Side-chain edits to a minibinder against a Chloroflexota DUF721 domain-containing protein

The starting design is a helical minibinder of 93 residues, modelled with its second and third helices and their connecting loop against a DUF721 domain-containing protein from Chloroflexota. All structures and binding outcomes here are computational estimates, and none has been measured.

Target sequence, possibly a single domain: MSERRQRTTKPEQVGQLLPEAARALGLEGELRLARRSTAFNALLATLAPTLAGHCALVSIERGEMIIDVETSAAAQELHLRGREITTAFSGLPEGERTHGLHVRVVPPKGSHL

Starting design: SEVEEFIKEMKELAEEIKALLEKIIKIPGIPEKIKKQLEALAVILEEMVEAHKEQITQIDVERLKRRILRRFKRAFRKLKREIKRIIRKIKRQ

Predicted complex (target, then binder):
Amino acid sequence: MSERRQRTTKPEQVGQLLPEAARALGLEGELRLARRSTAFNALLATLAPTLAGHCALVSIERGEMIIDVETSAAAQELHLRGREITTAFSGLPEGERTHGLHVRVVPPKGSHL
Amino acid sequence: SEVEEFIKEMKELAEEIKALLEKIIKIPGIPEKIKKQLEALAVILEEMVEAHKEQITQIDVERLKRRILRRFKRAFRKLKREIKRIIRKIKRQ
Repeated sequence: MSERRQRTTKPEQVGQLLPEAARALGLEGELRLARRSTAFNALLATLAPTLAGHCALVSIERGEMIIDVETSAAAQELHLRGREITTAFSGLPEGERTHGLHVRVVPPKGSHL
Repeated sequence: SEVEEFIKEMKELAEEIKALLEKIIKIPGIPEKIKKQLEALAVILEEMVEAHKEQITQIDVERLKRRILRRFKRAFRKLKREIKRIIRKIKRQ
């Protein structure tokens, strides 16, 4: 008898069905960005835990990750570790063809830089 | 926080979508394509929650709301209208 592990469907199997549905719903870009953001956040949690939750992957434009941070200190840490982060991300399916990052400092409302 | 409220709104919408799916899944006159799209909408929204659930800072939450909540709500409304039309047609027969 085959194992009943089929009920714990692998995320990959669900993901294979979603691209067609996402296209039909007009949400293909949103799905792709969500998956890229999840992979980026997981990567940060491993490589640069102090940055986890303090960086937002906004988009990937022409191979460049566009990353928003709240402070100049976070931006500096991203720049210092940029090659390591980019290399690791480009090794993920979600990060294919990524070769750089661009950091934008976007202070929270009501805060001073 | 605005991020926490945003996450809560997405989770609530996903639950509304799943509740509708549970109501209609047994209705044979509703095309499988519609059931699959409704299910996919909920799953995609849950992936959006996963992508943002650990966000501590309030980086451009208004842009995320516009990109995510408005588009998902619009898609859900379209599916609801389609389902309602199908159910009315079934009841008339």

On binder helix 2, Leu41, Val43 and Ile44 cover a nonpolar patch formed by target Leu18, Ala22, Leu25 and Leu31, while binder Glu47 pairs with target Arg35. The loop lies against target Gly53 and Glu70. On helix 3, Arg71 forms a salt bridge with target Glu30, and Phe72 rests on target Leu27. Target residues are labelled as such throughout, and all others belong to the binder.

1. Ile25Glu/Ile44Met/Gln58Asn is computed to be favorable relative to the starting design and becomes the current lead. The longer, flexible Met44 on helix 2 keeps the isoleucine's contacts with target Leu18, Ala22 and Leu31 and also reaches target Leu27. Position 25 on helix 1 stays clear of the target, and position 58 in the loop still only grazes target Glu70. Fuller coverage of the nonpolar patch may explain the gain, but the step does not isolate any edit.

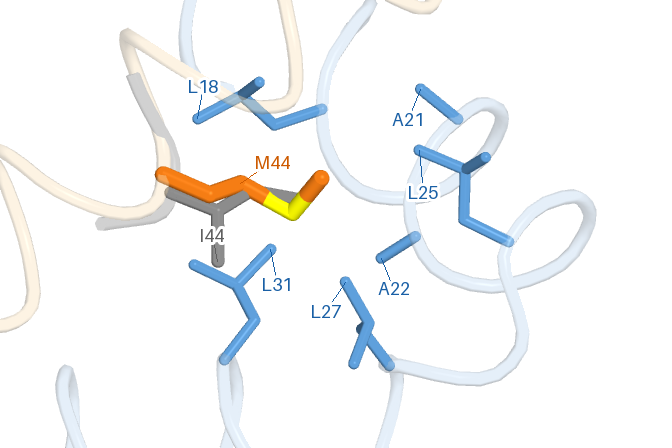
Ile44Met among target Leu18, Ala22, Leu27 and Leu31, with the old side chain gray, the new one orange and target residues blue. Only one of the repeated predictions is pictured each time, with dashes for its possible hydrogen bonds; the text follows the consensus of the predictions, so the two can differ.

2. Arg63Trp gives weaker predicted binding than the current lead and is dropped. Both side chains lie against target Val58 from helix 3, so the bulky ring finds no new partner, while nearby Ile59 loses target Val69 and Glu70. Either that disturbance or the missing positive charge could be responsible.

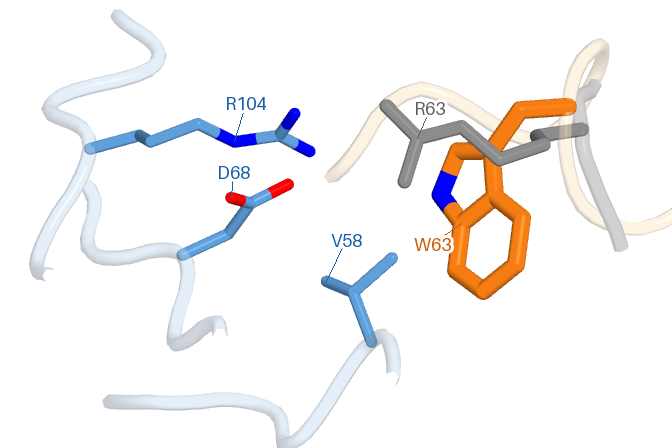
Arg63Trp with target Val58, Asp68 and Arg104.

3. Phe72Asn is expected to make a much weaker binder and is not kept. The phenyl ring on helix 3 sits on target Leu27, which the small, polar asparagine hardly reaches. Leu79 also parts from target Leu25, suggesting that a large hydrophobic residue helps seat this end of the helix.

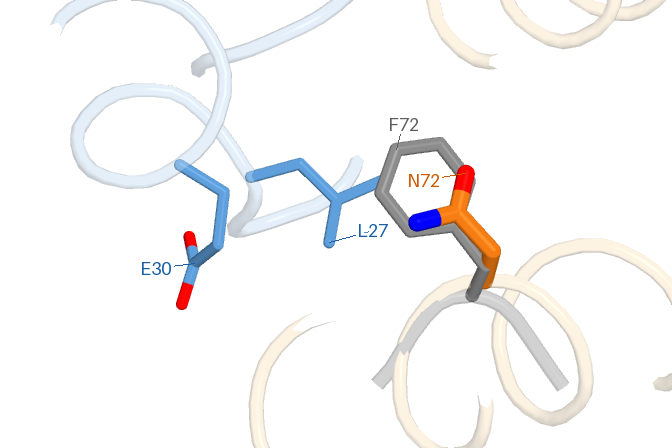
Phe72Asn beside target Leu27 and Glu30.

4. With Met44Leu, the design is far less likely to bind, by the model, so methionine stays. Leucine retains target Ala22, Leu27 and Leu31 but loses target Leu18. In the loop, Ile56 gives up its backbone hydrogen bond to target Gly53. The shorter, branched side chain may fit the patch differently, with effects that extend to the loop.

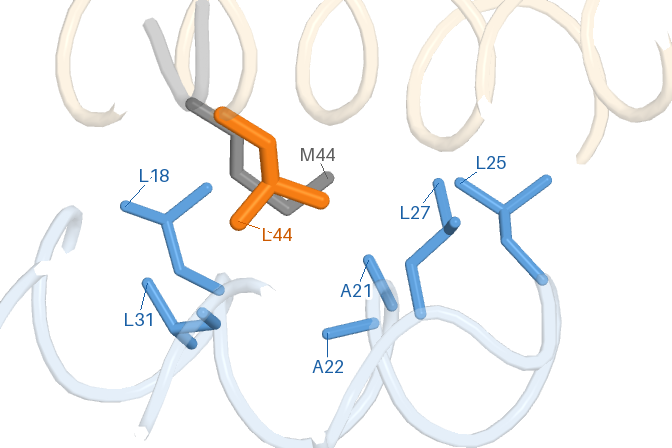
Met44Leu among target Leu18, Ala22, Leu27 and Leu31.

5. Ala40Val/Met44Leu/Arg71Asn is computed to be strongly unfavorable and is discarded. Val40 on helix 2 meets target Leu18 and Ala21 more fully than alanine does, and Leu44 keeps the methionine's partners. Asn71 replaces the salt bridge to target Glu30 with a hydrogen bond. Losing the charge pair may matter, but Met44Leu is already costly alone, so the other edits cannot be judged.

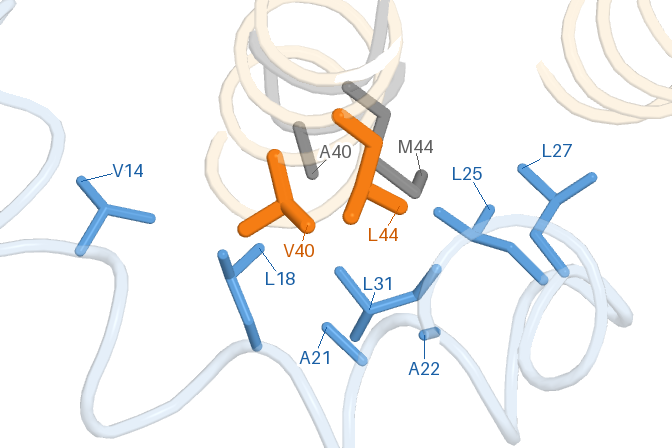
Met44Leu and Ala40Val with target Leu18, Ala21, Ala22, Leu27 and Leu31.

6. Ala51Met weakens predicted binding, and the current lead stands. Ala51 on helix 2 touches target Ala34 and has a backbone hydrogen bond with target Asn41. Methionine adds packing against target Arg35 and Thr38, but that bond disappears, the binder moves and the loop's bond to target Gly53 breaks. The site seems too tight for a long side chain.

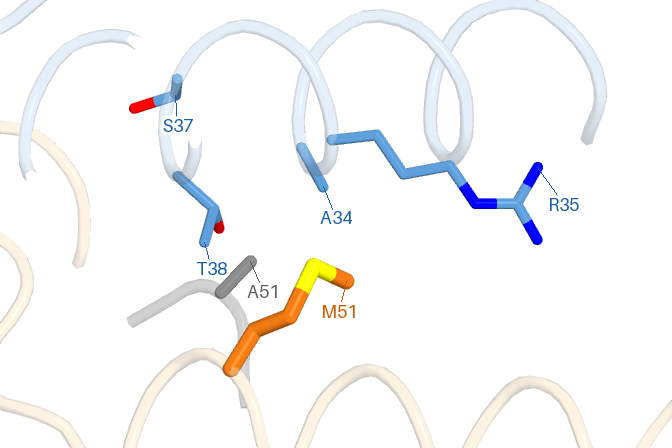
Ala51Met with target Ala34, Arg35 and Thr38.

7. Arg63Met is expected to yield a weaker binder and is set aside. Contact with target Val58 persists, but the binder shifts, separating Met44 from target Leu27 and Ala51 from target Ala34. Since tryptophan and methionine both preserve the local packing, arginine may contribute something that hydrophobic contact cannot replace, such as its charge.

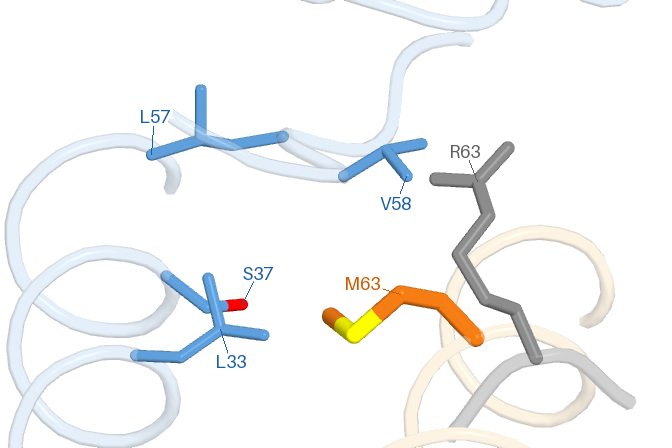
Arg63Met near target Leu33 and Val58, with the old binder laid onto the new pose.

8. For Val43Ala/Glu47Asp/Asp60Glu, predicted binding is much weaker, and none of the edits is retained. On helix 2, Ala43 loses most of the valine's contact with target Val14 and Leu18, and the shorter Asp47 no longer pairs with target Arg35. On helix 3, Glu60 leaves the like-charged target Asp68 and hydrogen bonds to target Ser37 and Asn41 as the binder moves. The helix 2 losses may outweigh those bonds, though the effects cannot be separated.

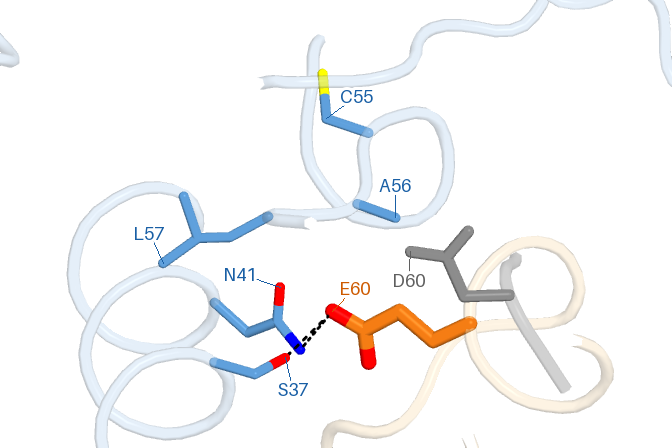
Asp60Glu near target Ser37, Asn41 and Ala56, with the old binder superimposed on the new pose.

9. Val43Phe/Thr57Lys/Ala75Ile is far less likely to bind, by the model, and is rejected. Phe43 keeps target Leu18 but loses target Val14. In the loop, Lys57 gives up most of the threonine's packing on target His54 and Glu70, and Ile56 detaches from target Gly53. Ile75 on helix 3 fits more closely against target Leu25 and Leu27, apparently without offsetting the combined losses.

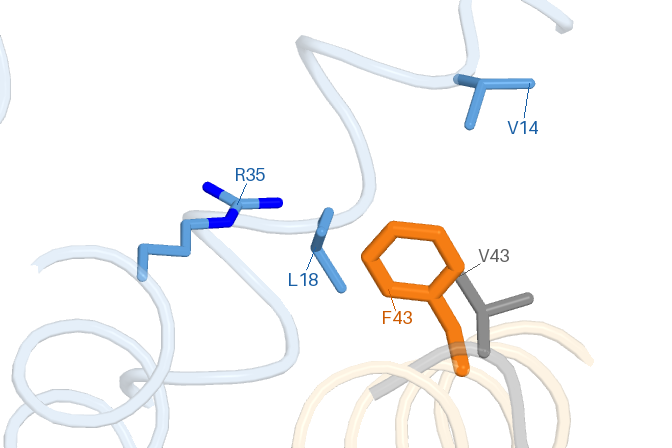
Val43Phe with target Val14, Leu18 and Arg35.

10. Thr57Ser is computed to be unfavorable, so threonine remains. Serine keeps the hydroxyl but lacks the methyl group, and it loses target His54 and only brushes target Glu70. Together with the lysine variant, this suggests that threonine's compact branch suits this loop position.

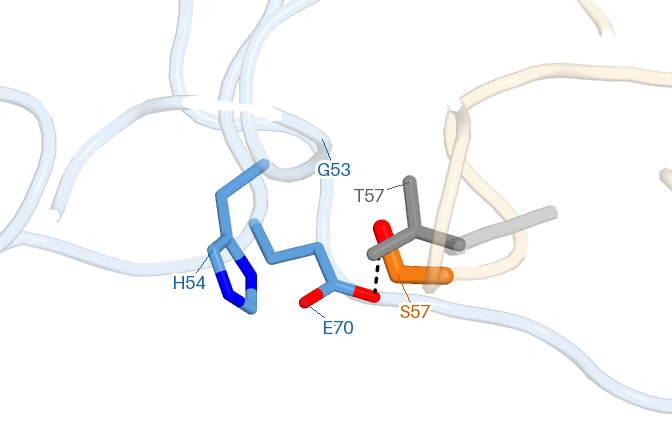
Thr57Ser with target Gly53, His54 and Glu70.

11. Glu2Thr leads to weaker predicted binding and is not adopted. Neither residue at this helix 1 position makes a lasting contact with the target. Gln37 loses its contact with target Leu25, but the contacts offer no clear explanation.

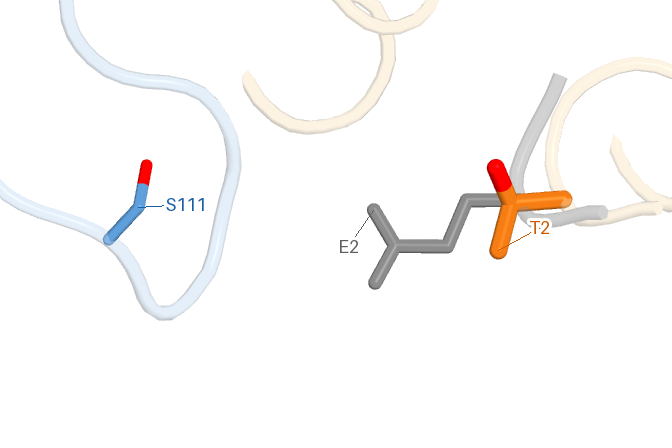
Glu2Thr, shown with target Ser111.

12. Ala40Gln is expected to produce a much weaker binder and is dropped. Alanine only skims target Leu18 and Ala21, whereas glutamine presses on the latter, and the distant Ile56 loses its bond to target Gly53. A longer, polar side chain is probably a poor match for this nonpolar edge.

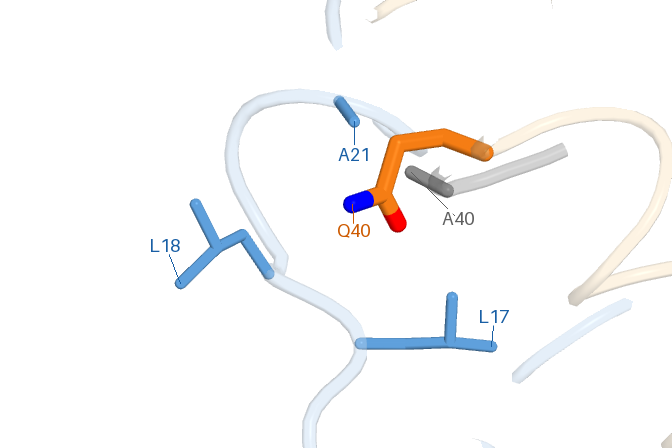
Ala40Gln beside target Leu17, Leu18 and Ala21.

13. Asp60Leu gives stronger predicted binding and becomes the current lead. Aspartate sits close to another negative charge, target Asp68, whereas leucine nestles against target Asp68, Val69, Glu70 and Val106. Trading repulsion for packing is the likely benefit. The binder also settles differently: Asn58 gains a hydrogen bond to the backbone of target Gly53, while Met44 leaves target Leu27.

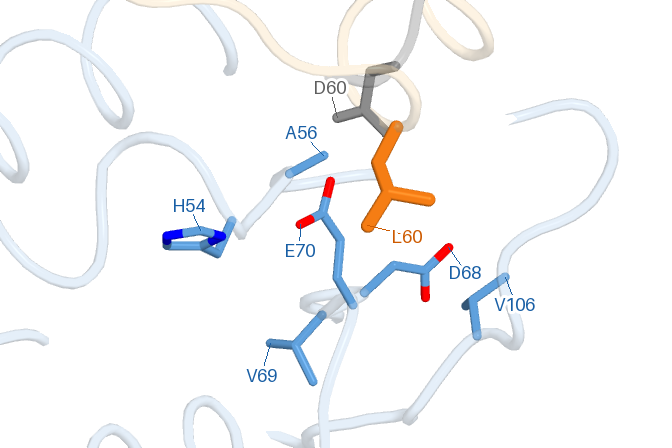
Asp60Leu near target Asp68, Val69, Glu70 and Val106, with the old binder laid onto the new pose.

14. Asn58Leu/Leu60Met/Leu64Phe is computed to be highly unfavorable, leaving the current lead unchanged. Leu58 has no amide to bond with the backbone of target Gly53 and Cys55, and it loses contact. As the binder shifts, Met60 moves to target Ser37, Asn41 and Ala56, and Phe64 on helix 3 exchanges target Val58 for target Ser37. Any of these changes could contribute.

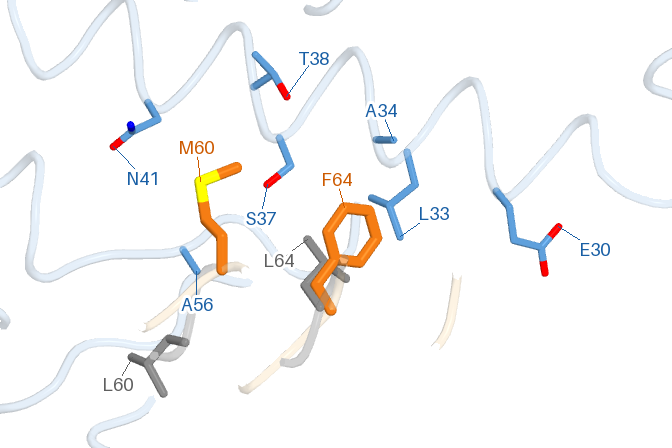
Leu60Met and Leu64Phe with target Leu33, Ser37, Asn41 and Ala56.

15. Gln55Val makes the design much less likely to bind, by the model, and is not kept. Glutamine at the end of helix 2 hydrogen bonds to target Asn41. Valine instead touches target Ala56 in a shifted pose, which suggests that the longer, polar residue helps position the binder.

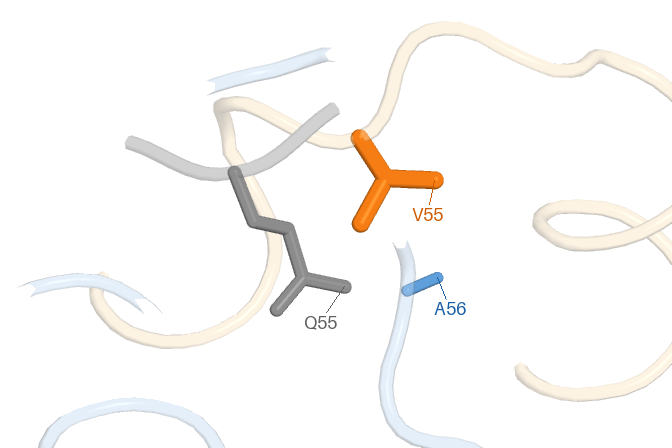
Gln55Val beside target Ala56, with the old binder overlaid on the new pose.

16. Leu64Val is expected to make a stronger binder and is carried into the current lead. Valine keeps the leucine's partners, target Leu33 and Val58, and Arg67 gains a hydrogen bond to the backbone of target Val58. The smaller side chain may let helix 3 approach the target's strand more closely.

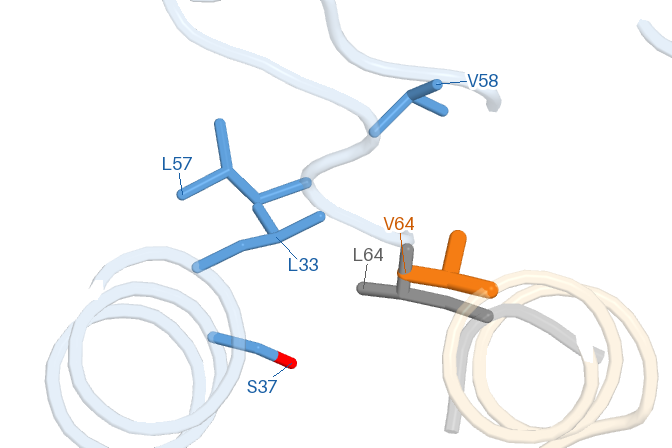
Leu64Val with target Leu33, Ser37, Leu57 and Val58.

17. Gln55Val, now tried with Val64 in place, again gives much weaker predicted binding and is discarded. Here glutamine hydrogen bonds to target Asn41 and the backbone of target Thr38. Valine makes neither bond and merely grazes target Gly53 and Cys55 as the binder moves. The repeated result supports a role for Gln55 as a polar anchor.

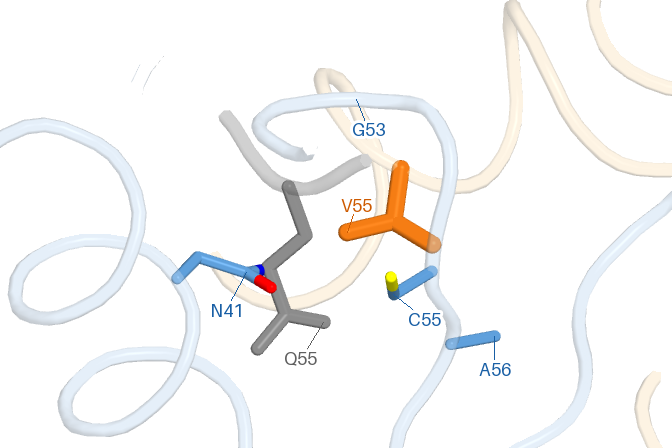
Gln55Val near target Asn41, Gly53 and Cys55, with the old binder superimposed on the new pose.

18. Glu47Ala is computed to be unfavorable, so glutamate stays. Alanine loses both the salt bridge and the packing with target Arg35. Val43 gains contact with target Val14 and Leu18, but this apparently does not compensate.

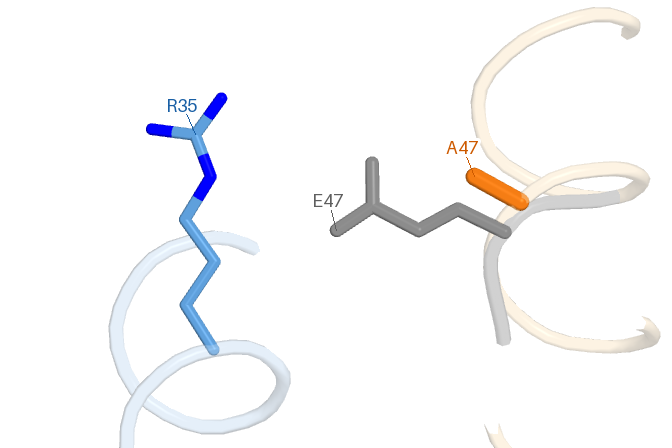
Glu47Ala beside target Arg35.

19. With Lys65Phe, predicted binding is stronger, and the edit joins the current lead. Lysine on helix 3 scarcely reaches target Ser37, whereas phenylalanine lies on target Ala34. His52 also comes onto that alanine, and Met48 gains target Leu31. The salt bridge from Glu47 to target Arg35 is lost, so the added packing seems to outweigh it.

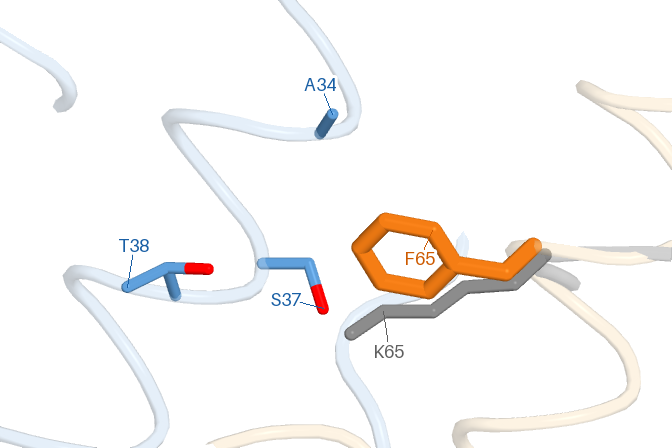
Lys65Phe with target Ala34, Ser37 and Thr38.

The best design overall is the product of step 19, which carries Ile25Glu/Ile44Met/Gln58Asn/Asp60Leu/Leu64Val/Lys65Phe. It is expected to be a much stronger binder than the starting design, and its interface is predicted with confidence.

Final design: SEVEEFIKEMKELAEEIKALLEKIEKIPGIPEKIKKQLEALAVMLEEMVEAHKEQITNILVERVFRRILRRFKRAFRKLKREIKRIIRKIKRQ

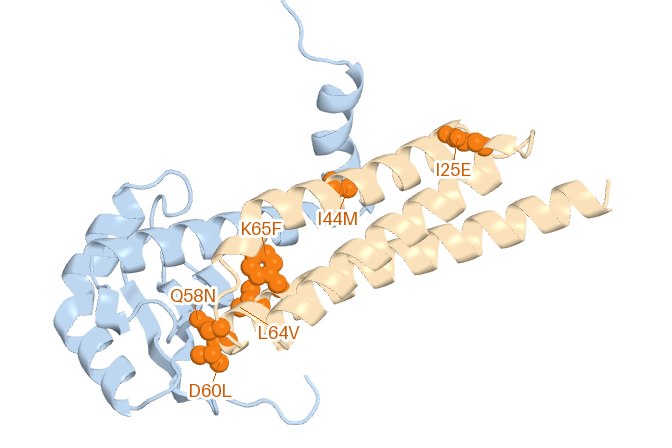
The whole final complex, with the target pale blue, the binder pale orange and side chains that differ from the start as orange spheres.

Against this target, the predictions favor hydrophobic coverage of the leucine-rich helical surface by Leu41, Val43, Met44, Met48, Phe72 and Leu79. Single edits support methionine over leucine at position 44 and a large nonpolar residue at 72. Along helix 3, they favor leucine over aspartate at 60, facing target Asp68 and Val106, a compact valine at 64 against target Leu33 and Val58, and phenylalanine at 65 over target Ala34.

Polar residues appear to hold this packing in register. Gln55, beside target Thr38 and Asn41, has the firmest support. Asn58 bonds to the backbone of target Gly53 and Arg71 pairs with target Glu30, though neither is tested alone. Thr57, Arg63 and Glu47 are preferred to their tested replacements, although none is a main contact in the final model.

The predictions argue against longer side chains in place of Ala40 and Ala51, a small polar residue at 72, and nonpolar replacements at 55 or 63. Extra contact at an edited site is not sufficient, since several designs that gain it also lose the loop's bond to target Gly53 and are predicted to bind more weakly.